The target was toluene monooxygenase.

Target sequence: MALFPIIGRFEGDFVPHLCPVDTDDTMPVIAEKVAVHSVARRVPPNPDAQGYEVLVDGEVIAEDRTLGELNLAPLYWVDVRWKRA

Starting antibody Fv: VH: QVQLQQSGPGLVKPSQTLSLTCGISGDPPPNSFLILNWLRQSPSRGLEWLGRTYINSNGQNDYAVSMKSRITINPDTSRNQFSLQLNSVTPEDTAVYYCARLEFSEEGEDMFVFDVWGRGTLVTVSS VL: QSVLTQPPSASGTPGQRVTISCSGSSSNSGRQLINWYQQVPGKPPKLLIYYDGTRSSGVSDRFSGSKSGTSASLAISGLQSEDEADYYCEAFDPRTRTWVFGGGTKLTVL

In silico complex, binder last:
């Protein structure tokens, strides 16, 4: 497990964040680490959502994947949004 | 409040190695990291980003493509500092060199902008 | 890859409004954000405006930033003599994960 820097932006927020994450983090953990800076701040909560999705290069990443498995460069751009039904 | 303090020689001969050090003072919050950068400024090239290192992270250093073959940035966490080495310098490397960090916002948001800068070091490359 | 183009100089008299342009930002799904720095001679750059239009802490509301398409502007209203400085735009290119700066604009207050 190792600290790793990403740039995370939650859909609807205009502020991207420099997020410390861990190479062992799964996508739901990554999503929470990004969302905490945006939801209930610049992005309204969504009580109907079934959680979050993580996107890299426009593609949704499977929830059981870890950050380390993606082999991202440091400061890679990662998008997060409410999961779509 | 993080502060950056630069040191290093101001005159380097062509073909030698330019070496600068930037000291870091002030404590960042726990579970945070620092992304520390070197930049330079000359009348002919303006302001250029050279590269960065990641403190307290398993990230690799990143360098500008134009500098990649000649540049090394070394963190030294035991001394709270980081260094720049630029090999095989020419007079075109004459510039004011800055260390700078990505901003950590008091609103609890980490932002990737340069808001903390060292004072700058003029390095002249001349015979 | 991105090149940011600024006029090399700008001028105004005290009390006027001056704008400084920054053009040539590449479009990348709204991810290339423009930051602005002020540099007083003999000092390092100081962050003024980030993410296209947000003022840094302690920066006067006389400074504002805006962006339209691939062009960004820094506006200074109520021009004062201490605004005489060099101004740089800057962008992070998320494809290469590098920073690119404009050539700078020297603002003279007449």
């Amino acid at each position: 497990m190792a600290l790793f820097p990403i740039i995370g932006r939650f859909e609807g927020d205009f502020v991207p964040h420099l997020c410390p994450v861990d190479t062992d983090d799964t996508m739901p953990v990554i999503a929470e680490k990004v969302a905490v800076h945006s939801v209930a701040r610049r992005v309204p909560p969504n009580p109907d959502a079934q959680g979050y999705e993580v996107l890299v290069d426009g593609e949704v990443i499977a929830e059981d994947r870890t950050l380390g498995e993606l082999n991202l460069a440091p400061l890679y751009w990662v998008d997060v949004r409410w999961k779509r039904a | 409040q993080v502060q950056l303090q630069q040191s290093g020689p101001g005159l380097v001969k062509p073909s030698q190695t330019l070496s600068l050090t930037c000291g870091i003072s002030g404590d960042p919050p726990p579970n945070s990291f620092l992304i520390l950068n070197w930049l330079r400024q000359s009348p002919s090239r303006g302001l250029e980003w050279l590269g960065r290192t990641y403190i307290n992270s398993n990230g690799q250093n990143d360098y500008a493509v134009s500098m990649k073959s000649r540049i090394t940035i070394n963190p030294d966490t035991s001394r709270n500092q980081f260094s720049l080495q630029l090999n095989s310098v020419t007079p075109e490397d004459t510039a004011v060199y800055y260390c700078a960090r990505l901003e950590f916002s008091e609103e609890g948001e980490d932002m990737f902008v340069f808001d903390v800068w060292g004072r700058g070091t003029l390095v002249t490359v001349s015979s | 890859q991105s090149v940011l183009t600024q006029p090399p100089s700008a001028s105004g008299t005290p009390g006027q409004r001056v704008t400084i342009s920054c053009s040539g930002s590449s479009s990348n799904s709204g991810r290339q954000l423009i930051n602005w720095y002020q540099q007083v001679p003999g000092k390092p750059p100081k962050l003024l405006i980030y993410y296209d239009g947000t003022r840094s802490s302690g920066v006067s509301d006389r400074f504002s930033g805006s962006k339209s398409g691939t062009s960004a502007s820094l506006a200074i209203s109520g021009l004062q003599s201490e605004d005489e400085a060099d101004y740089y735009c800057e962008a992070f290119d998320p494809r290469t994960r590098t920073w690119v700066f404009g050539g700078g604009t020297k603002l003279t207050v007449l």

Every structure and binding outcome described here came from computational prediction, and none was measured.

We begin with H:p.Leu102Ile, in CDR-H3 (H: and L: mark the antibody's heavy and light chains, target residues have no prefix, and each chain is numbered sequentially). The leucine only grazed Leu18. According to the structural model, the mutation left binding essentially unaffected. Isoleucine made no lasting contact, so there was probably little at stake, and the starting design remained the running best.

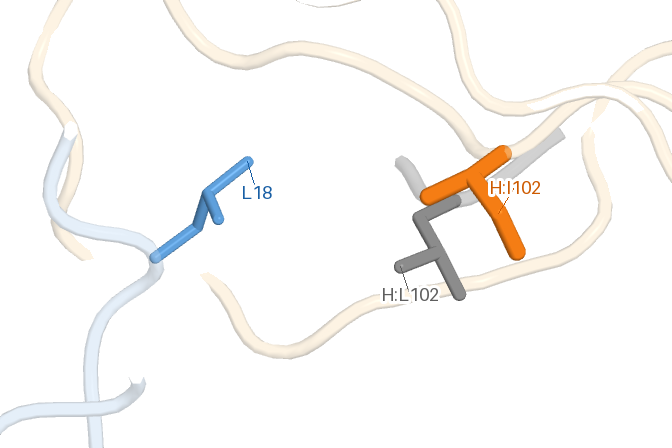
H:p.Leu102Ile beside Leu18, with the old side chain gray, the new one orange and the target blue. Here and below, any dashes link polar atoms that lie close in one sampled model; the text follows the consensus of the predictions, so the two can differ.

The second trial was H:p.Gln60Tyr, where a CDR-H2 glutamine just reached Pro74. Predicted affinity held steady. Tyrosine lay against Ala73 and Pro74, but the extra contact apparently added little, and it was not kept.

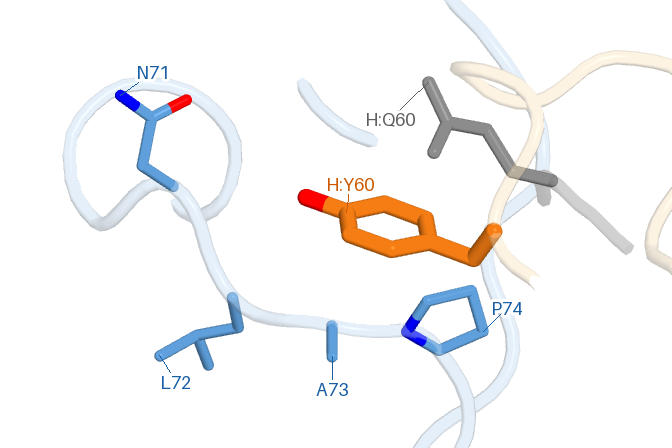
H:p.Gln60Tyr with Asn71, Leu72, Ala73 and Pro74.

In the same loop came H:p.Tyr54Val with H:p.Asn56Met. The tyrosine rested on Pro5, Pro74 and Leu75, and the asparagine brushed Leu3. The computed verdict was no change. In a shifted pose, valine held only Pro74 while methionine covered Phe4, Pro5 and Pro74, perhaps an even trade. Neither was retained.

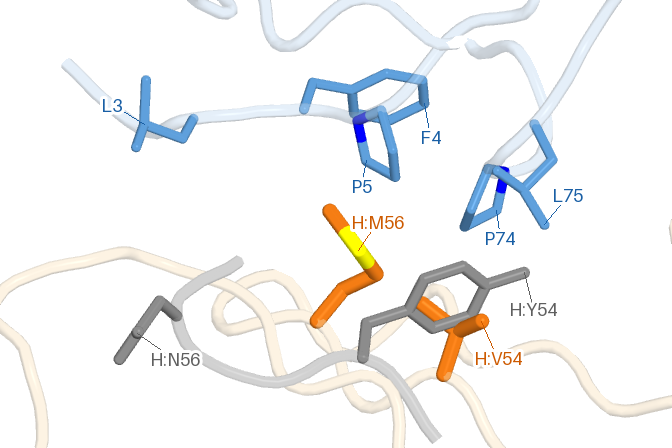
H:p.Tyr54Val and H:p.Asn56Met among Leu3, Phe4, Pro5, Pro74 and Leu75.

Next, H:p.Glu109Asp shortened a CDR-H3 glutamate that touched His17 and formed a salt bridge with Arg42. What it produced was tighter predicted binding, and this became the running best. Aspartate had no stable contact, but neighboring H:Asp110 gained a hydrogen bond to His37. Giving up the salt bridge may have let the loop settle more favorably.

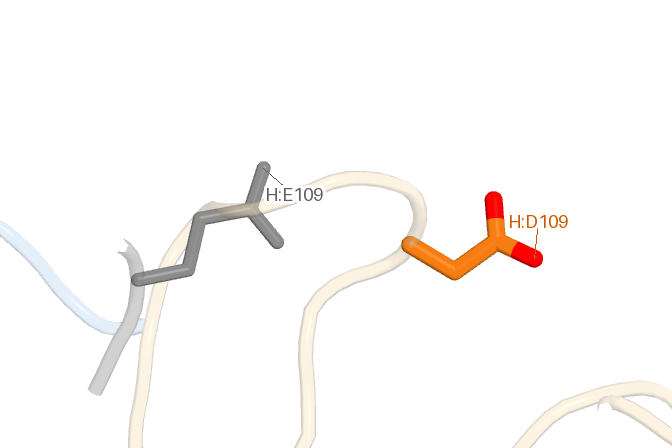
H:p.Glu109Asp, with the old binder laid onto the new pose and no target residue near enough to draw.

The fifth trial combined H:p.Arg52Tyr and L:p.Phe92Asn. The CDR-H2 arginine skimmed Leu75, while the CDR-L3 phenylalanine sat against Ile7 and Leu18. In the prediction, the pair seemed to hurt badly and was dropped. No reliable pose emerged. Putting a small polar group beside two hydrophobic residues was a plausible cause, though neither mutation was tested alone.

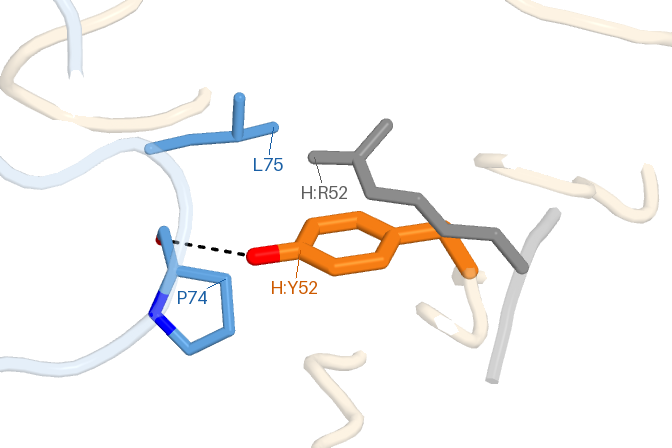
H:p.Arg52Tyr near Pro74 and Leu75.

Then came H:p.Asp110Trp with L:p.Pro94Ile. The aspartate touched Pro20 and hydrogen-bonded to His37; the CDR-L3 proline met Ile7 and Pro16. According to the model, binding decreased, so the running best stood. The pose moved, leaving tryptophan on Pro20 and isoleucine on Pro16. Losing the His37 bond, and another from L:Arg97 to the Pro74 backbone, may have outweighed new packing elsewhere.

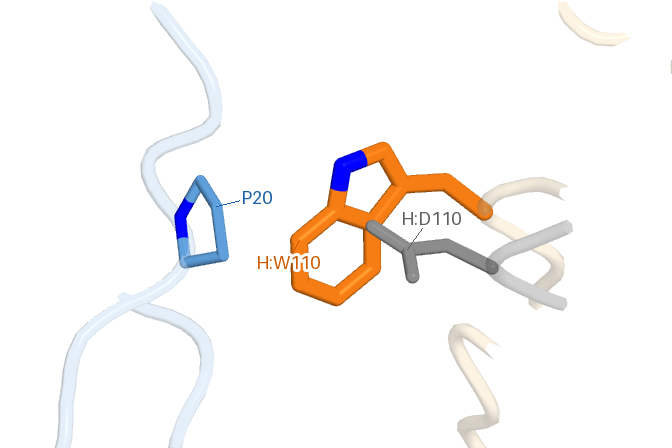
H:p.Asp110Trp beside Pro20, with the old binder laid onto the new pose.

The seventh trial paired H:p.Ser105Val with L:p.Trp99Ile. The CDR-H3 serine lightly touched Leu3 and Pro20, and the CDR-L3 tryptophan leaned on Leu18. Predicted affinity went down, and both were discarded. Neither replacement held a contact, suggesting that isoleucine was too short to cover Leu18, although the valine could also have contributed.

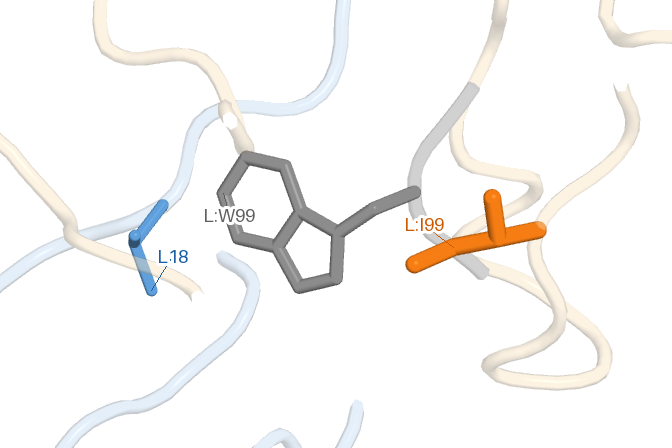
L:p.Trp99Ile beside Leu18.

L:p.Phe92Leu with L:p.Trp99Thr replaced two rings on Leu18, the first of which also met Ile7. The computed result was a large loss, and the pair was rejected. Leucine kept only Leu18, threonine had no steady partner, and L:Arg97 lost its bond to Pro74. This hydrophobic patch probably needed bulkier side chains.

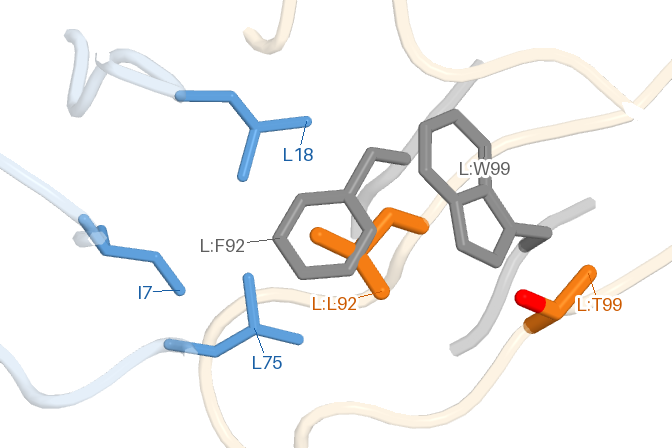
L:p.Phe92Leu and L:p.Trp99Thr with Ile7, Leu18 and Leu75.

The ninth trial was H:p.Arg52Ile with L:p.Arg97Met. The heavy-chain arginine hardly reached Leu75, whereas the light-chain one lay against it and hydrogen-bonded to the backbones of Pro74 and Leu75. This produced far weaker predicted binding and was not kept. There was no trustworthy pose to inspect, but methionine's side chain cannot donate hydrogen bonds, which offered one possible explanation.

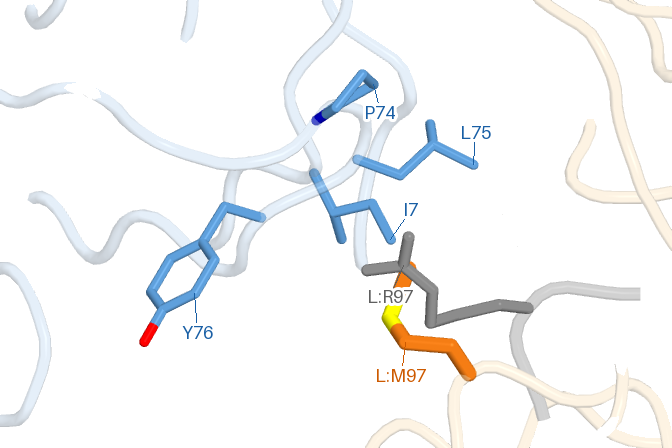
L:p.Arg97Met with Ile7, Pro74, Leu75 and Tyr76.

L:p.Ile34Ala and L:p.Asp52Asn altered residues in CDR-L1 and CDR-L2 that had no consistent target contact. The change seemed to help in the model, and both entered the running best. The new residues made no steady contact either, though H:Asn58 gained a hydrogen bond to the Asn71 backbone. The benefit was presumably indirect; local contacts did not explain it.

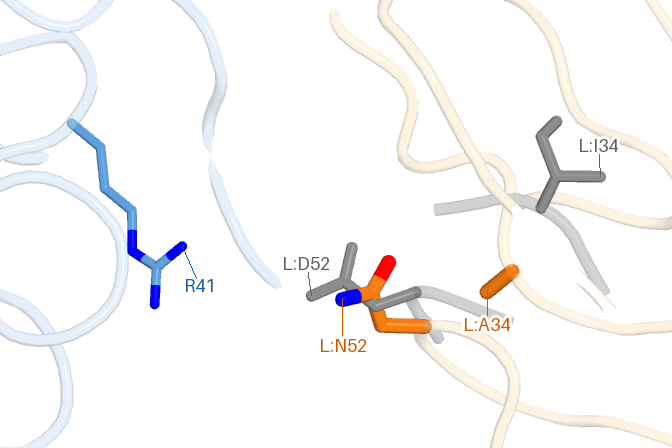
L:p.Asp52Asn and L:p.Ile34Ala with Arg41.

The eleventh trial, L:p.Trp99Tyr, exchanged a ring resting on Leu18 for a smaller one. The model left binding about where it was, and tryptophan stayed. Tyrosine only grazed Leu18, and the hydrogen bonds from H:Asn58 to Asn71 and L:Tyr51 to His37 disappeared. The contacts did not reveal why this cost so little.

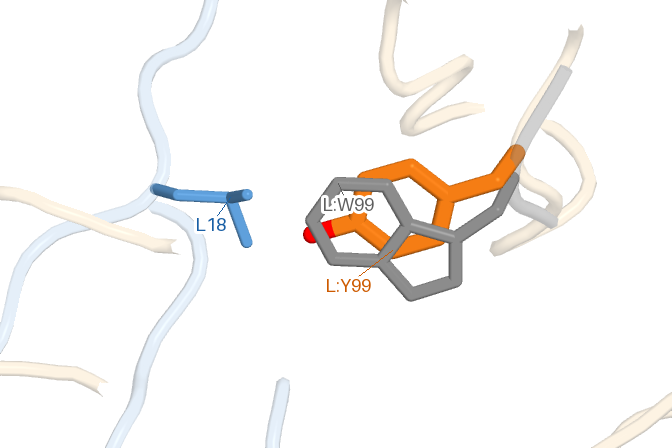
L:p.Trp99Tyr beside Leu18.

Next were H:p.Phe33Tyr and H:p.Arg52Asn. The CDR-H1 phenylalanine bridged Pro5 and Pro74, and the arginine brushed Leu75. Computed affinity held level, and neither was adopted. Tyrosine moved to Ala2, Phe4 and Thr23, while asparagine made no stable contact. H:Arg52 thus looked replaceable, casting more suspicion on its light-chain partners in the fifth and ninth trials.

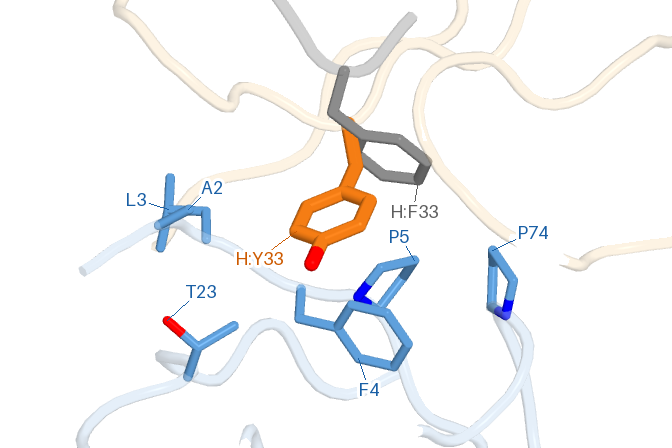
H:p.Phe33Tyr among Ala2, Phe4, Pro5, Thr23 and Pro74.

H:p.Glu106Ile with H:p.Asp110Trp removed two CDR-H3 acids. Both touched Pro20; the glutamate also formed a salt bridge with Lys33, and the aspartate bonded to His37. The prediction was a heavy loss, leaving the running best in place. The pose shifted, with isoleucine on Leu3 and tryptophan on Leu18 and Pro20. Hydrophobic contact apparently could not replace two polar links to the target's helix.

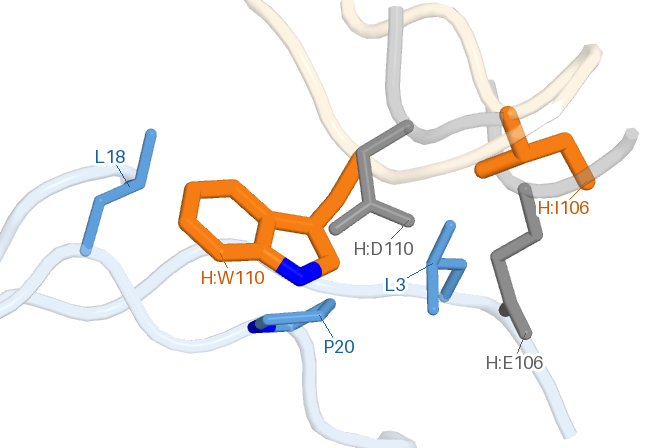
H:p.Asp110Trp and H:p.Glu106Ile with Leu3, Leu18 and Pro20, the old binder overlaid on the new pose.

The fourteenth trial joined H:p.Tyr54Phe to H:p.Phe104Lys. The tyrosine met Pro74, and the CDR-H3 phenylalanine covered Leu3, Phe4 and Pro5. They produced weaker modelled binding and were set aside. The antibody docked differently, with the new phenylalanine on Pro5 and Pro74 and lysine on Leu18. A charged side chain probably suited the nonpolar strand around Phe4 poorly, though its effect was not isolated.

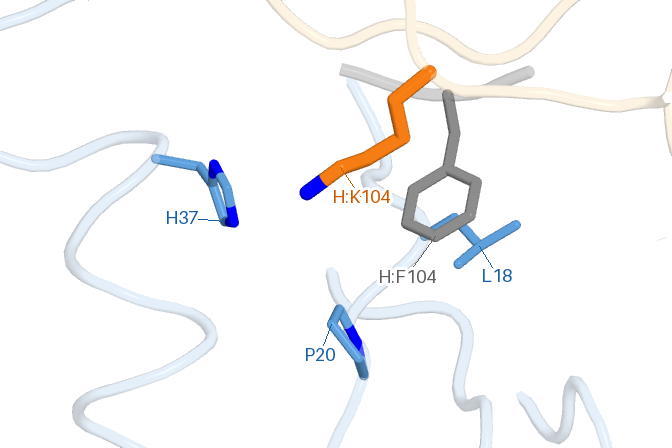
H:p.Phe104Lys with Leu18, Pro20 and His37, the old binder overlaid on the new pose.

H:p.Glu106Leu and H:p.Phe112Ile followed, both in CDR-H3. The glutamate engaged Pro20 and Lys33, while the phenylalanine nestled among Pro5, Leu18, Cys19 and Pro20. The pair seemed to hurt predicted binding and went no further. As the pose shifted, leucine met Leu3 and Pro20, and isoleucine only Leu75. The missing salt bridge, the missing ring or both could have been responsible.

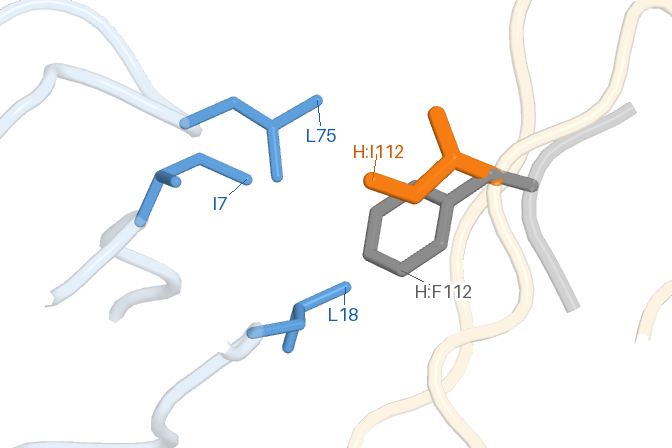
H:p.Phe112Ile with Ile7, Leu18 and Leu75, the old binder overlaid on the new pose.

H:p.Phe112Tyr added one hydroxyl to that same ring among Pro5, Leu18, Cys19 and Pro20. According to the model, binding fell sharply, so phenylalanine stayed. Tyrosine kept only Leu18 in a displaced pose. The site probably could not accommodate the hydroxyl's size and polarity without disturbing the surrounding interface.

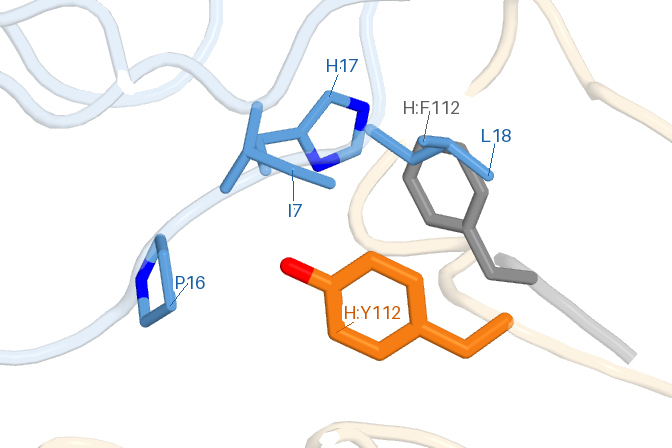
H:p.Phe112Tyr with Ile7, Pro16, His17 and Leu18, the old binder overlaid on the new pose.

The seventeenth trial introduced L:p.Arg31Asn and L:p.Leu33Ala in CDR-L1, where neither old residue still had a steady target contact. Predicted affinity went up, giving a new running best. Asparagine settled against Val15, alanine made no lasting contact, and L:Pro94 let go of Ile7. Trimming two idle side chains may have improved the loop's fit, but neither could be credited alone.

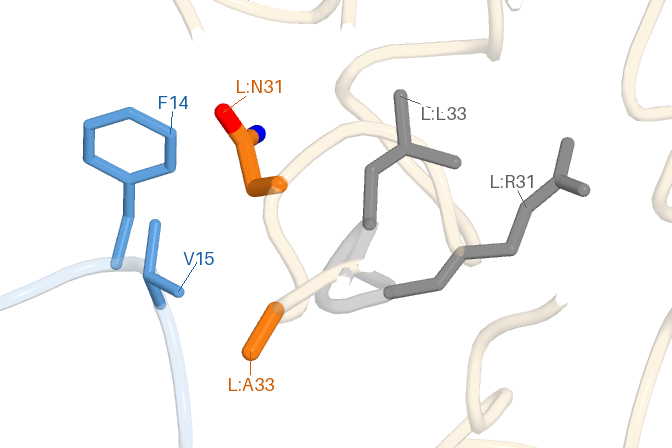
L:p.Arg31Asn and L:p.Leu33Ala with Phe14 and Val15, the old binder overlaid on the new pose.

Then H:p.Tyr54Asp was combined with H:p.Phe112Tyr. The old tyrosine touched Pro74, and the phenylalanine still contacted Pro5, Leu18, Cys19 and Pro20. The computed verdict was a large loss, and neither was kept. Aspartate stayed on Pro74, while the new tyrosine met Pro5 and Pro20 and hydrogen-bonded to the Leu3 backbone. That bond apparently could not offset losses that included the Lys33 salt bridge and the Asn71 bond.

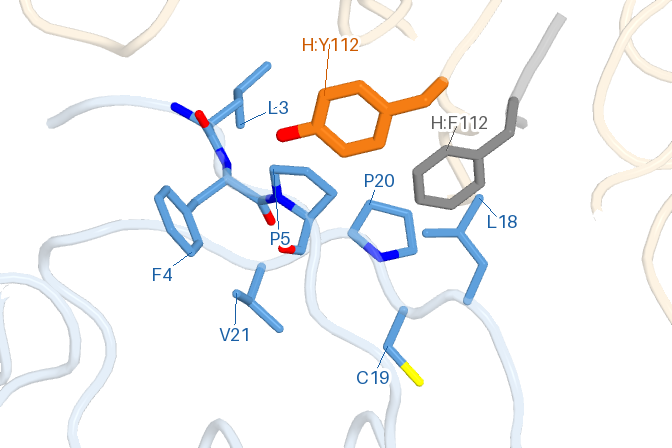
H:p.Phe112Tyr among Leu3, Pro5, Leu18, Cys19 and Pro20.

The best design overall therefore came from the seventeenth trial, carrying H:p.Glu109Asp, L:p.Arg31Asn, L:p.Leu33Ala, L:p.Ile34Ala and L:p.Asp52Asn. It was predicted to bind far better than the start, with a confidently modelled interface.

Final sequence: VH: QVQLQQSGPGLVKPSQTLSLTCGISGDPPPNSFLILNWLRQSPSRGLEWLGRTYINSNGQNDYAVSMKSRITINPDTSRNQFSLQLNSVTPEDTAVYYCARLEFSEEGDDMFVFDVWGRGTLVTVSS VL: QSVLTQPPSASGTPGQRVTISCSGSSSNSGNQAANWYQQVPGKPPKLLIYYNGTRSSGVSDRFSGSKSGTSASLAISGLQSEDEADYYCEAFDPRTRTWVFGGGTKLTVL

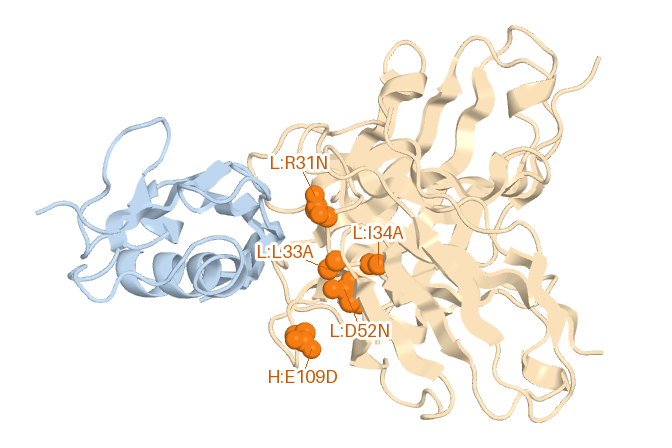
The final complex, with the target pale blue, the binder pale orange and the mutated side chains as orange spheres.

So what did this target want? The predictions favored aromatic side chains over its hydrophobic strands: H:Phe112 on Pro5 and Leu18 through Pro20, H:Phe104 on Leu3 through Pro5, L:Phe92 on Ile7, Leu18 and Leu75, and L:Trp99 on Leu18, where tyrosine was tolerated. Around that core they favored polar anchors, with H:Glu106 paired to Lys33, H:Asp110 and L:Tyr51 bonded to His37, and L:Arg97 holding the backbone of Pro74 and Leu75.

The predictions argued against tyrosine in place of H:Phe112, and against combinations that removed core rings or made the anchors hydrophobic. Extra packing near Pro74 brought no clear benefit. The computed gains came from keeping the core residues while shortening or neutralizing side chains around them.